# Side-chain changes in a minibinder against a SpoIIAA-like protein

The target is a SpoIIAA-like protein from Desulfobaculum bizertense, possibly a single domain of it.

Target sequence: MIERIVLPQNSEALAFRICEKVTKEEYLDVVRPAAEEAFSGDKKIPLFIEVEPGTSFEVAALFEDSFVALKFHGKISRAAFVADEAWIKNTVSVVKTVLRIDAQTFPHEQRLDAIQWVTQ

The site is mainly helical, spanning V59 to K71 and W87 to L99, with loop residues including F57, H73, G74, K75 and R100. The binder has 63 residues and meets it with three helices.

Starting binder: QEKKLYYAFVLAFGSPKMSKAIDIFEEMEEEEEEDEEVEEEAKELYREAFEEGMEEAEEILSQ

A model of the two together, with the target as the first chain:
């Protein structure tokens, strides 16, 4: 499930909470419309993604969600990932380096730190 | 399979097809032009890079 959320103290951030199972339909219904709206202006936008422990991903969903990062990489000011799983941290490290995005991964214990960091 | 996904991302994002897809989007942004056919070309390169990365990751992990 992908749910669009609103961060405290920053209504301009594009933010999602991800849990249970992520499907291609959720990209089409939730992520793509939100990204096209948020990145339609001239300003760079903070991106905040919280992945709950035990979330499973369809391969097609990962393909479509990471394509958003490719398409809009020049319009992301910072990206914060709240996640505890090592493979997510390692994947984020690769993608941020290739796309030159200012991105950081935070454990769930540091969720508030992630929100503060991404909105600076 | 988390390990397969990680390897697929490493292989895809290190590929020449991914570099070309990135260049296409950067050129579109620099010229301030949107072209659906050009965007679809970039997405196809991205798809090919990712699919090839998945195949190579599967081969690596099956040994």
């Amino acid at each position: 499930m992908i749910e669009r959320i609103v961060l405290p103290q920053n209504s301009e951030a594009l933010a999602f909470r991800i849990c249970e199972k992520v499907t291609k339909e959720e990209y089409l219904d939730v992520v793509r419309p939100a990204a096209e709206e948020a990145f339609s202006g001239d300003k760079k936008i903070p991106l905040f993604i919280e992945v709950e422990p035990g979330t499973s991903f369809e391969v097609a969903a990962l393909f479509e969600d990471s394509f958003v990062a490719l398409k809009f990489h020049g319009k992301i000011s910072r990206a914060a990932f709240v996640a505890d799983e090592a493979w997510i941290k390692n994947t984020v490290s690769v993608v941020k380096t290739v796309l030159r995005i200012d991105a950081q991964t935070f454990p769930h214990e540091q969720r508030l730190d992630a929100i503060q960091w991404v909105t600076q | 399979q988390e390990k397969k996904l990680y390897y697929a991302f490493v292989l895809a994002f290190g590929s020449p097809k991914m570099s070309k897809a990135i260049d296409i989007f950067e050129e579109m942004e620099e010229e301030e032009e949107e072209d659906e056919e050009v965007e679809e070309e970039a997405k196809e390169l991205y798809r090919e890079a990712f699919e090839e990365g998945m195949e190579e990751a599967e081969e690596i992990l099956s040994q």

All structures and binding effects here come from computer models, and none is measured. Each candidate is made from, and compared with, the best design so far, called the reference. Changes always refer to the binder.

## 1. E2→P and F9→Y

In helix 1, E2 touches target W87 near the like-charged E85, and F9 lies against target L62, S66, T91 and V95. No appreciable change in binding is predicted, so the reference stays. P2 keeps W87 without the charge conflict, while Y9 hydrogen-bonds to S66 but loses L62. Binder Y46 gives up its own bond to S66, so gains and losses may cancel.

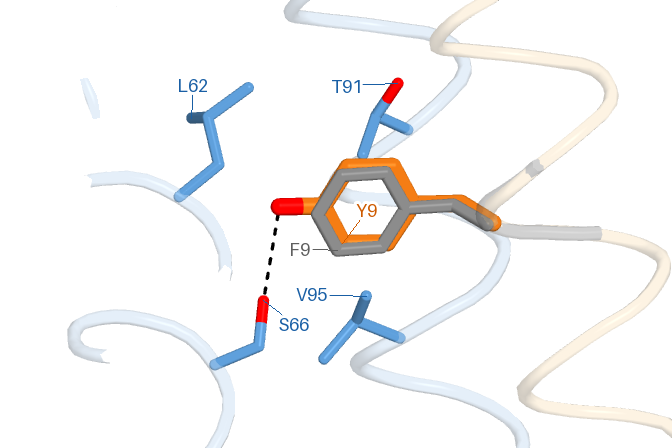
F9→Y beside target L62, S66, T91 and V95, with the old side chain gray, the new one orange and target residues blue. These views use one predicted model apiece and draw its polar contacts as dashes; the text follows the consensus of the predictions, so the two can differ.

## 2. E26→Y and F50→K

E26 in helix 2 hydrogen-bonds to target H73 and forms a salt bridge with R100; F50 in helix 3 rests on target F63. The pair is predicted to diminish binding sharply and is dropped. No reliable bound structure emerges. Removing the acid beside R100 or putting a charge against F63 could each be responsible.

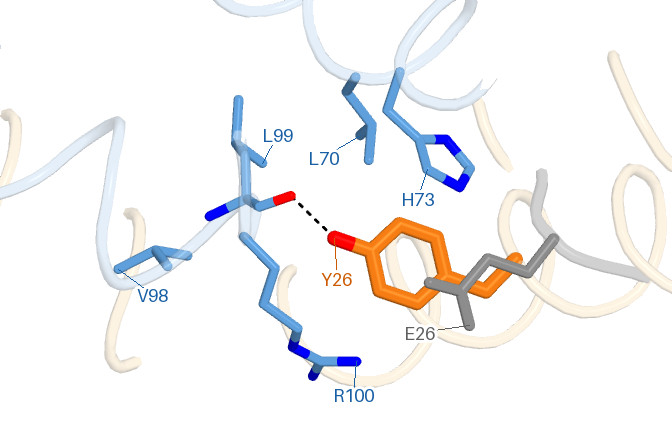
E26→Y with target H73, R100 and neighbors.

## 3. L5→N, E39→D and Y46→H

L5 touches target L62 and W87, and E39 pairs with target K71. Y46 lies among target F63, F67 and L70, hydrogen-bonding to S66 and the backbone of F63 and F67. Predicted binding is greatly diminished, and the reference stands. The model cannot place this binder with confidence, so contacts offer no explanation.

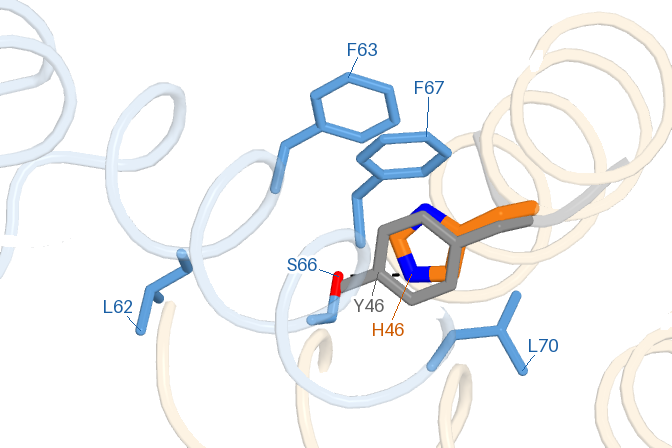
Y46→H among target F63, S66, F67 and L70.

## 4. A21→V and Y46→F

A21 in helix 2 grazes target L70, while Y46 makes both nonpolar contacts and hydrogen bonds along the target's F63–L70 stretch. Binding is predicted to stay level, and neither change is kept. V21 still only brushes L70. F46 retains the ring contacts without hydrogen bonds, suggesting that the tyrosine hydroxyl is dispensable.

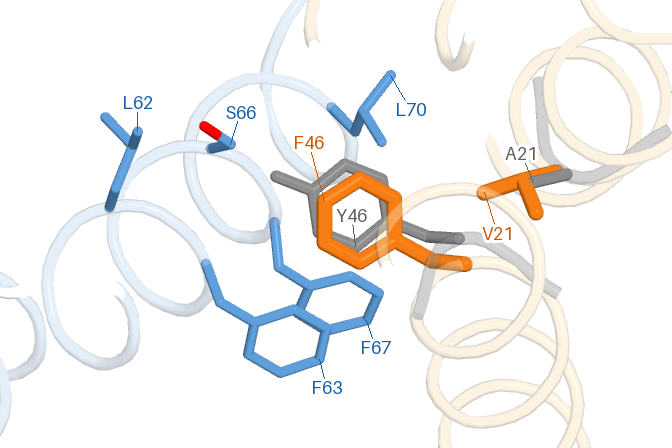
Y46→F and A21→V with target F63, S66, F67 and L70.

## 5. L5→N, F9→Y and F25→Y

L5 and F9 share target L62, and F25 in helix 2 covers target F67, L70 and K71. Together the changes are predicted to diminish binding and are set aside. Y9 bonds to S66 and the L62 backbone, but Y25 loses F67, and binder K43 loses its salt bridge to target E64. N5 remains against L62 and W87 with no hydrogen bond, a plausible cost for a polar amide.

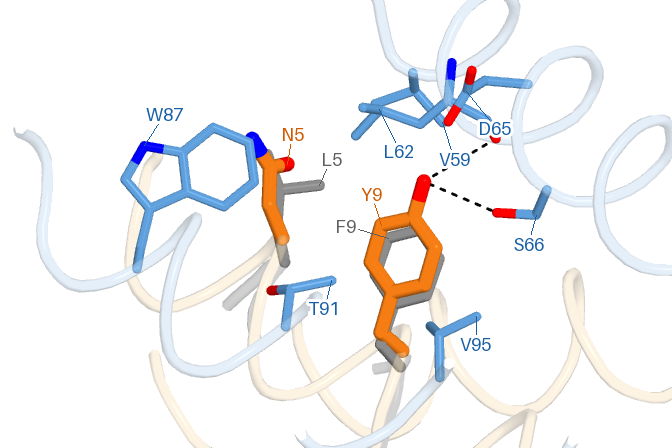
F9→Y and L5→N near target L62, S66, W87 and T91.

## 6. L5→V, E39→P and M54→F

L5 contacts target L62 and W87; in helix 3, E39 pairs with target K71 and M54 touches V59. This candidate is predicted to diminish binding severely and is discarded. Its placement is uncertain. Proline may distort helix 3, although either size change could also spoil the fit.

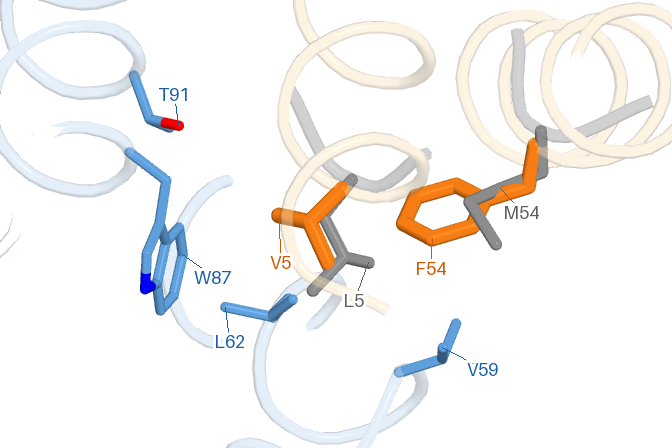
L5→V and M54→F with target V59, L62 and W87.

## 7. E26→D and Y46→H

E26 engages target H73 and R100, and Y46 sits against target F63, F67 and L70. The pair is predicted to boost binding and becomes the reference. D26 keeps the H73 hydrogen bond, though not the R100 bridge in this model. H46 preserves the ring contacts and bonds to S66 and the F67 backbone. Its smaller ring may let the helices settle better, as binder F13 now reaches S66, but neither change is tested alone.

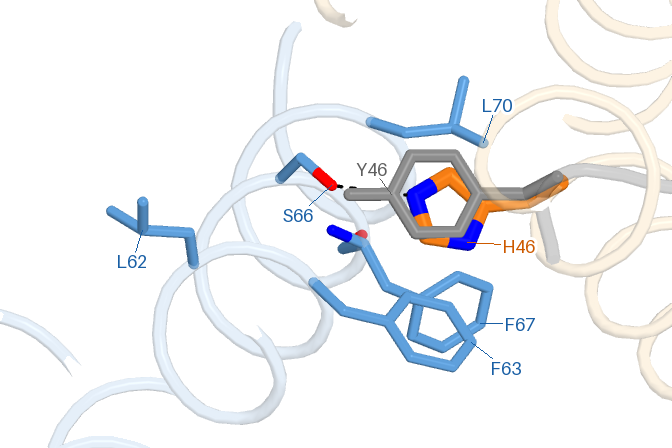
Y46→H against target F63, S66, F67 and L70.

## 8. L5→N, F9→Y and F25→Y

The changes of candidate 5 return, now alongside D26 and H46. L5 and F9 start against target L62, and F25 against F67, L70 and K71. This time they are predicted to boost binding, and all three carry forward. N5 leaves W87 and hydrogen-bonds to the target's F57 backbone, Y9 bonds to D65, and Y25 again loses F67. Binder Y6 takes over W87. The reversal suggests that these polar groups pay off only when the surrounding fit offers suitable partners.

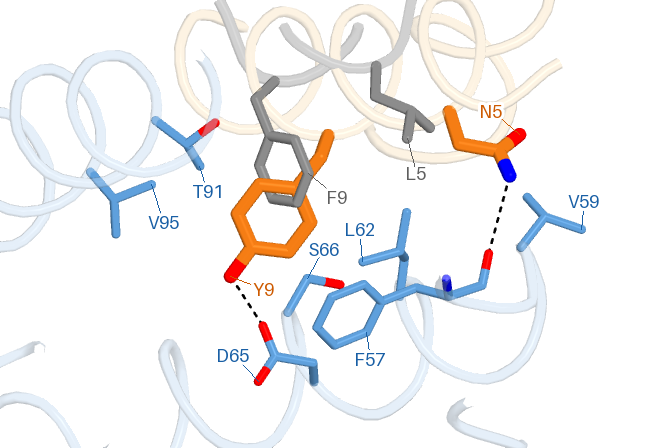
F9→Y and L5→N with target F57, V59, L62 and D65.

## 9. E2→P and E39→D

E2 now only skims target T55 and S56, while E39 bridges to target K71. A boost in binding is predicted, and both changes enter the reference. Neither new residue holds a steady contact here, though binder Y25 regains target F67. The effect may be indirect, since proline can suit the start of a helix. All of candidate 3's changes are now present, underlining their dependence on context.

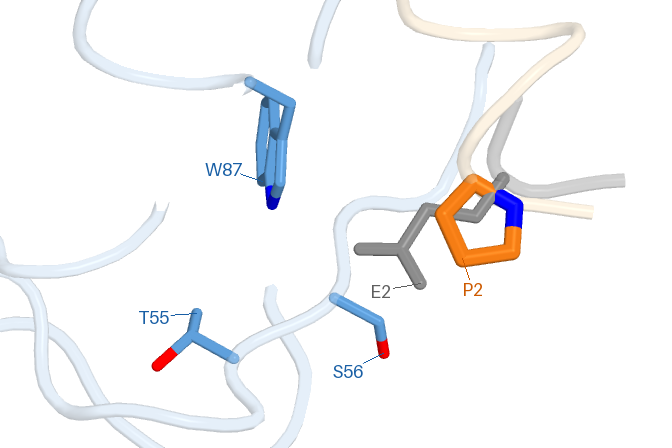
E2→P near target T55, S56 and W87.

## 10. A12→L and E29→L

A12 in helix 1 has no stable target contact, and E29 in helix 2 touches target G74. The changes are predicted to diminish binding heavily and are not retained. No dependable complex is modelled. A larger residue at position 12 might crowd the binder's own helices, but contacts cannot establish this.

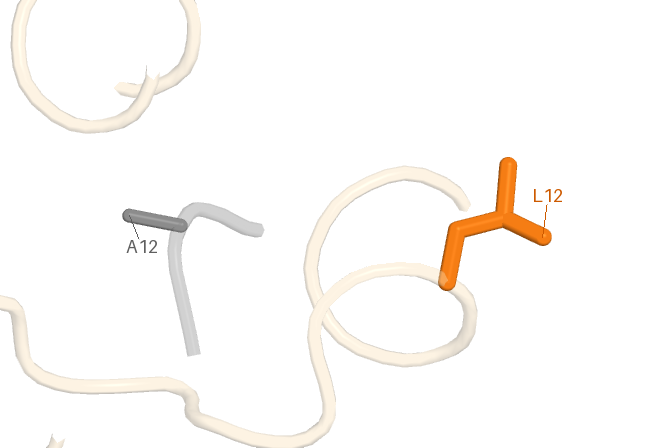
A12→L laid onto the earlier design's pose, with no target residue close enough to draw.

## 11. E29→L and V38→A

E29 touches target G74, whereas V38 in helix 3 makes no lasting target contact. Because this pair is predicted to boost binding, it becomes the reference. L29 reaches both G74 and K75, perhaps using the lysine's nonpolar stem, and A38 remains off the interface. Either could supply the gain. Tolerance of L29 points to A12→L as the likelier problem in candidate 10.

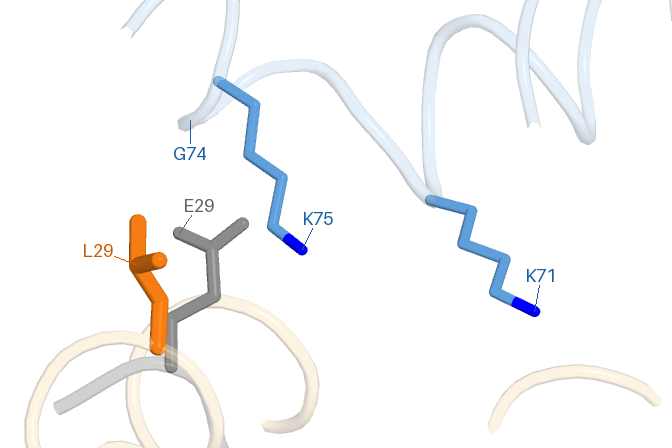
E29→L beside target K71, G74 and K75.

## 12. A21→F and R47→I

A21 now contacts target L70, and R47 in helix 3 leans on target F63. Predicted binding is diminished by a wide margin, leaving the reference in place. The binder has no trustworthy placement. Position 21 accepted valine but may lack room for a ring; alternatively, isoleucine may replace arginine's long chain poorly.

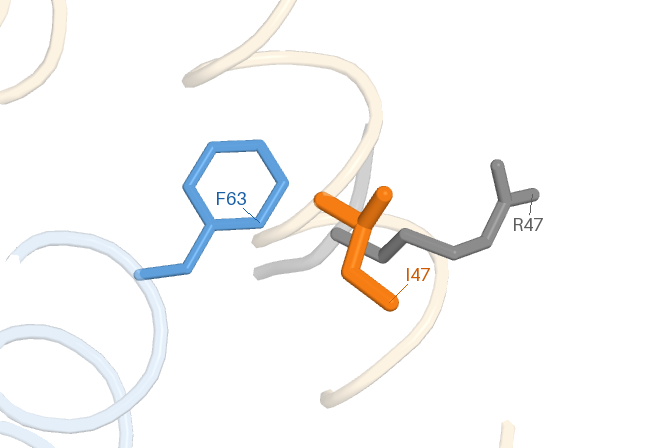
R47→I next to target F63.

## 13. Y6→F and E58→K

Y6 in helix 1 meets target W87 and T91; binder E58 in helix 3 has no persistent target contact. The candidate is predicted to diminish binding greatly and is dropped. F6 keeps T91 but trades W87 for N90, and K58 stays clear of the target. Losing W87 or reversing a charge may matter, but the contacts do not explain so large an effect.

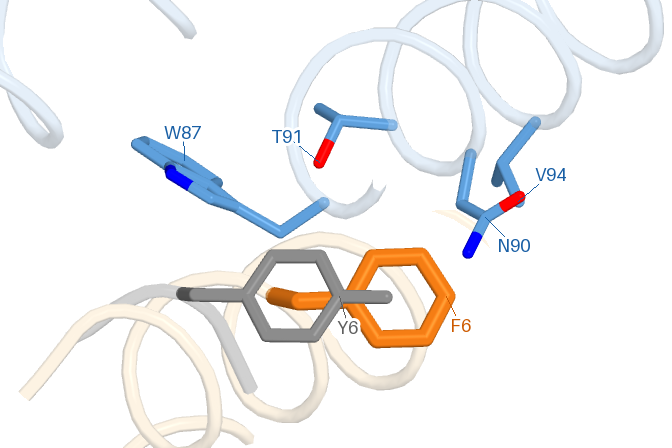
Y6→F with target W87, N90, T91 and V94.

## 14. F13→R, D39→N and K43→R

F13 in helix 1 nestles against target S66, V95, V98 and L99. D39 bridges to target K71 in the current reference, and K43 in helix 3 touches target F67. These changes are predicted to diminish binding steeply, and none is kept. The bound arrangement is unresolved. Arginine in the largely nonpolar pocket around F13 is a likely cause, though D39→N also removes a charge partner for K71.

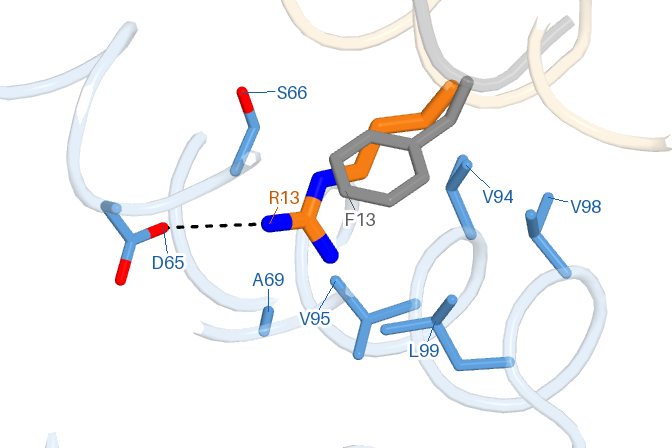
F13→R facing target S66, V95, V98 and L99.

## 15. L29→A and K43→R

L29 contacts target G74 and K75, and K43 lies on target F67. The prediction is for essentially unchanged binding, so the reference is retained. A29 loses steady contact, while R43 keeps F67 but approaches the like-charged K71. Leucine at position 29 therefore seems nonessential, and K43→R alone is unlikely to explain candidate 14.

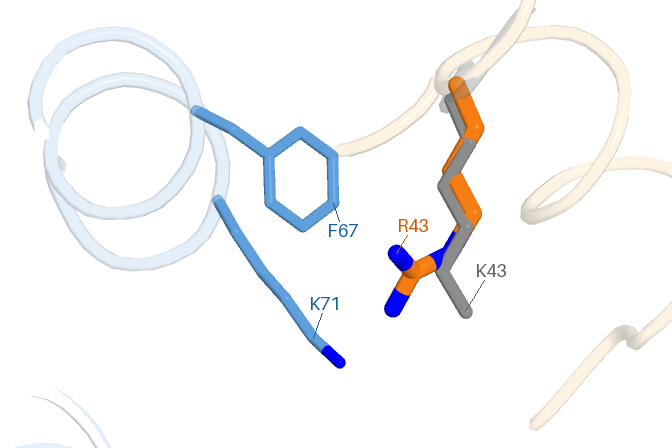
K43→R beside target F67 and K71.

## 16. Y25→L and D26→P

Y25 covers target F67, L70 and K71; D26 bonds to target H73 and, in this reference, bridges to R100. Binding is predicted to be strongly diminished, and the pair is rejected. No convincing complex results. The changes remove a ring and an acid together, and proline may also disrupt helix 2.

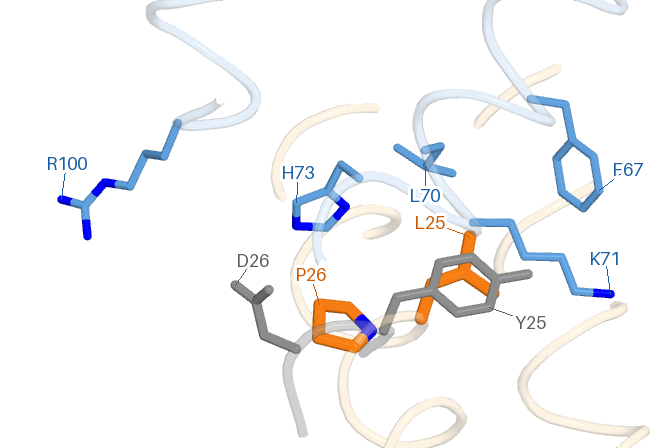
Y25→L and D26→P with target F67, L70, K71, H73 and R100.

## What the predictions favor

The best design is candidate 11, which carries E2→P, L5→N, F9→Y, F25→Y, E26→D, E29→L, V38→A, E39→D and Y46→H. It is predicted to bind far better than the starting binder, with a confidently modelled interface.

Final binder: QPKKNYYAYVLAFGSPKMSKAIDIYDEMLEEEEEDEEADEEAKELHREAFEEGMEEAEEILSQ

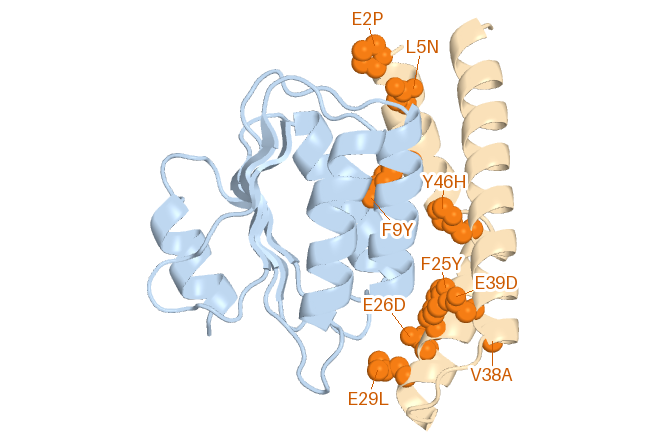
The final complex, with the target pale blue, the binder pale orange and side chains that differ from the start as orange spheres.

The predictions favor rings on the target's nonpolar surface: binder Y6 at W87, Y9 at L62 and V95, F13 at V95, V98 and L99, Y25 and H46 at F67 and L70, and F50 at V59, L62 and F63. Polar groups suit positions where they find partners, with binder N5 at the F57 backbone, Y9 at D65 and H46 at S66. Acids at binder positions 26 and 39 complement target H73, R100 and K71, although their salt bridges vary between models. Positions 29 and 43 appear more tolerant.

The predictions disfavor positive charge at binder positions 13 and 50, bulky residues at 12 and 21, proline at 26 or 39, and Y6→F paired with E58→K. These cautions all come from combined changes, and the same combination can be predicted to diminish binding in one design and boost it in another.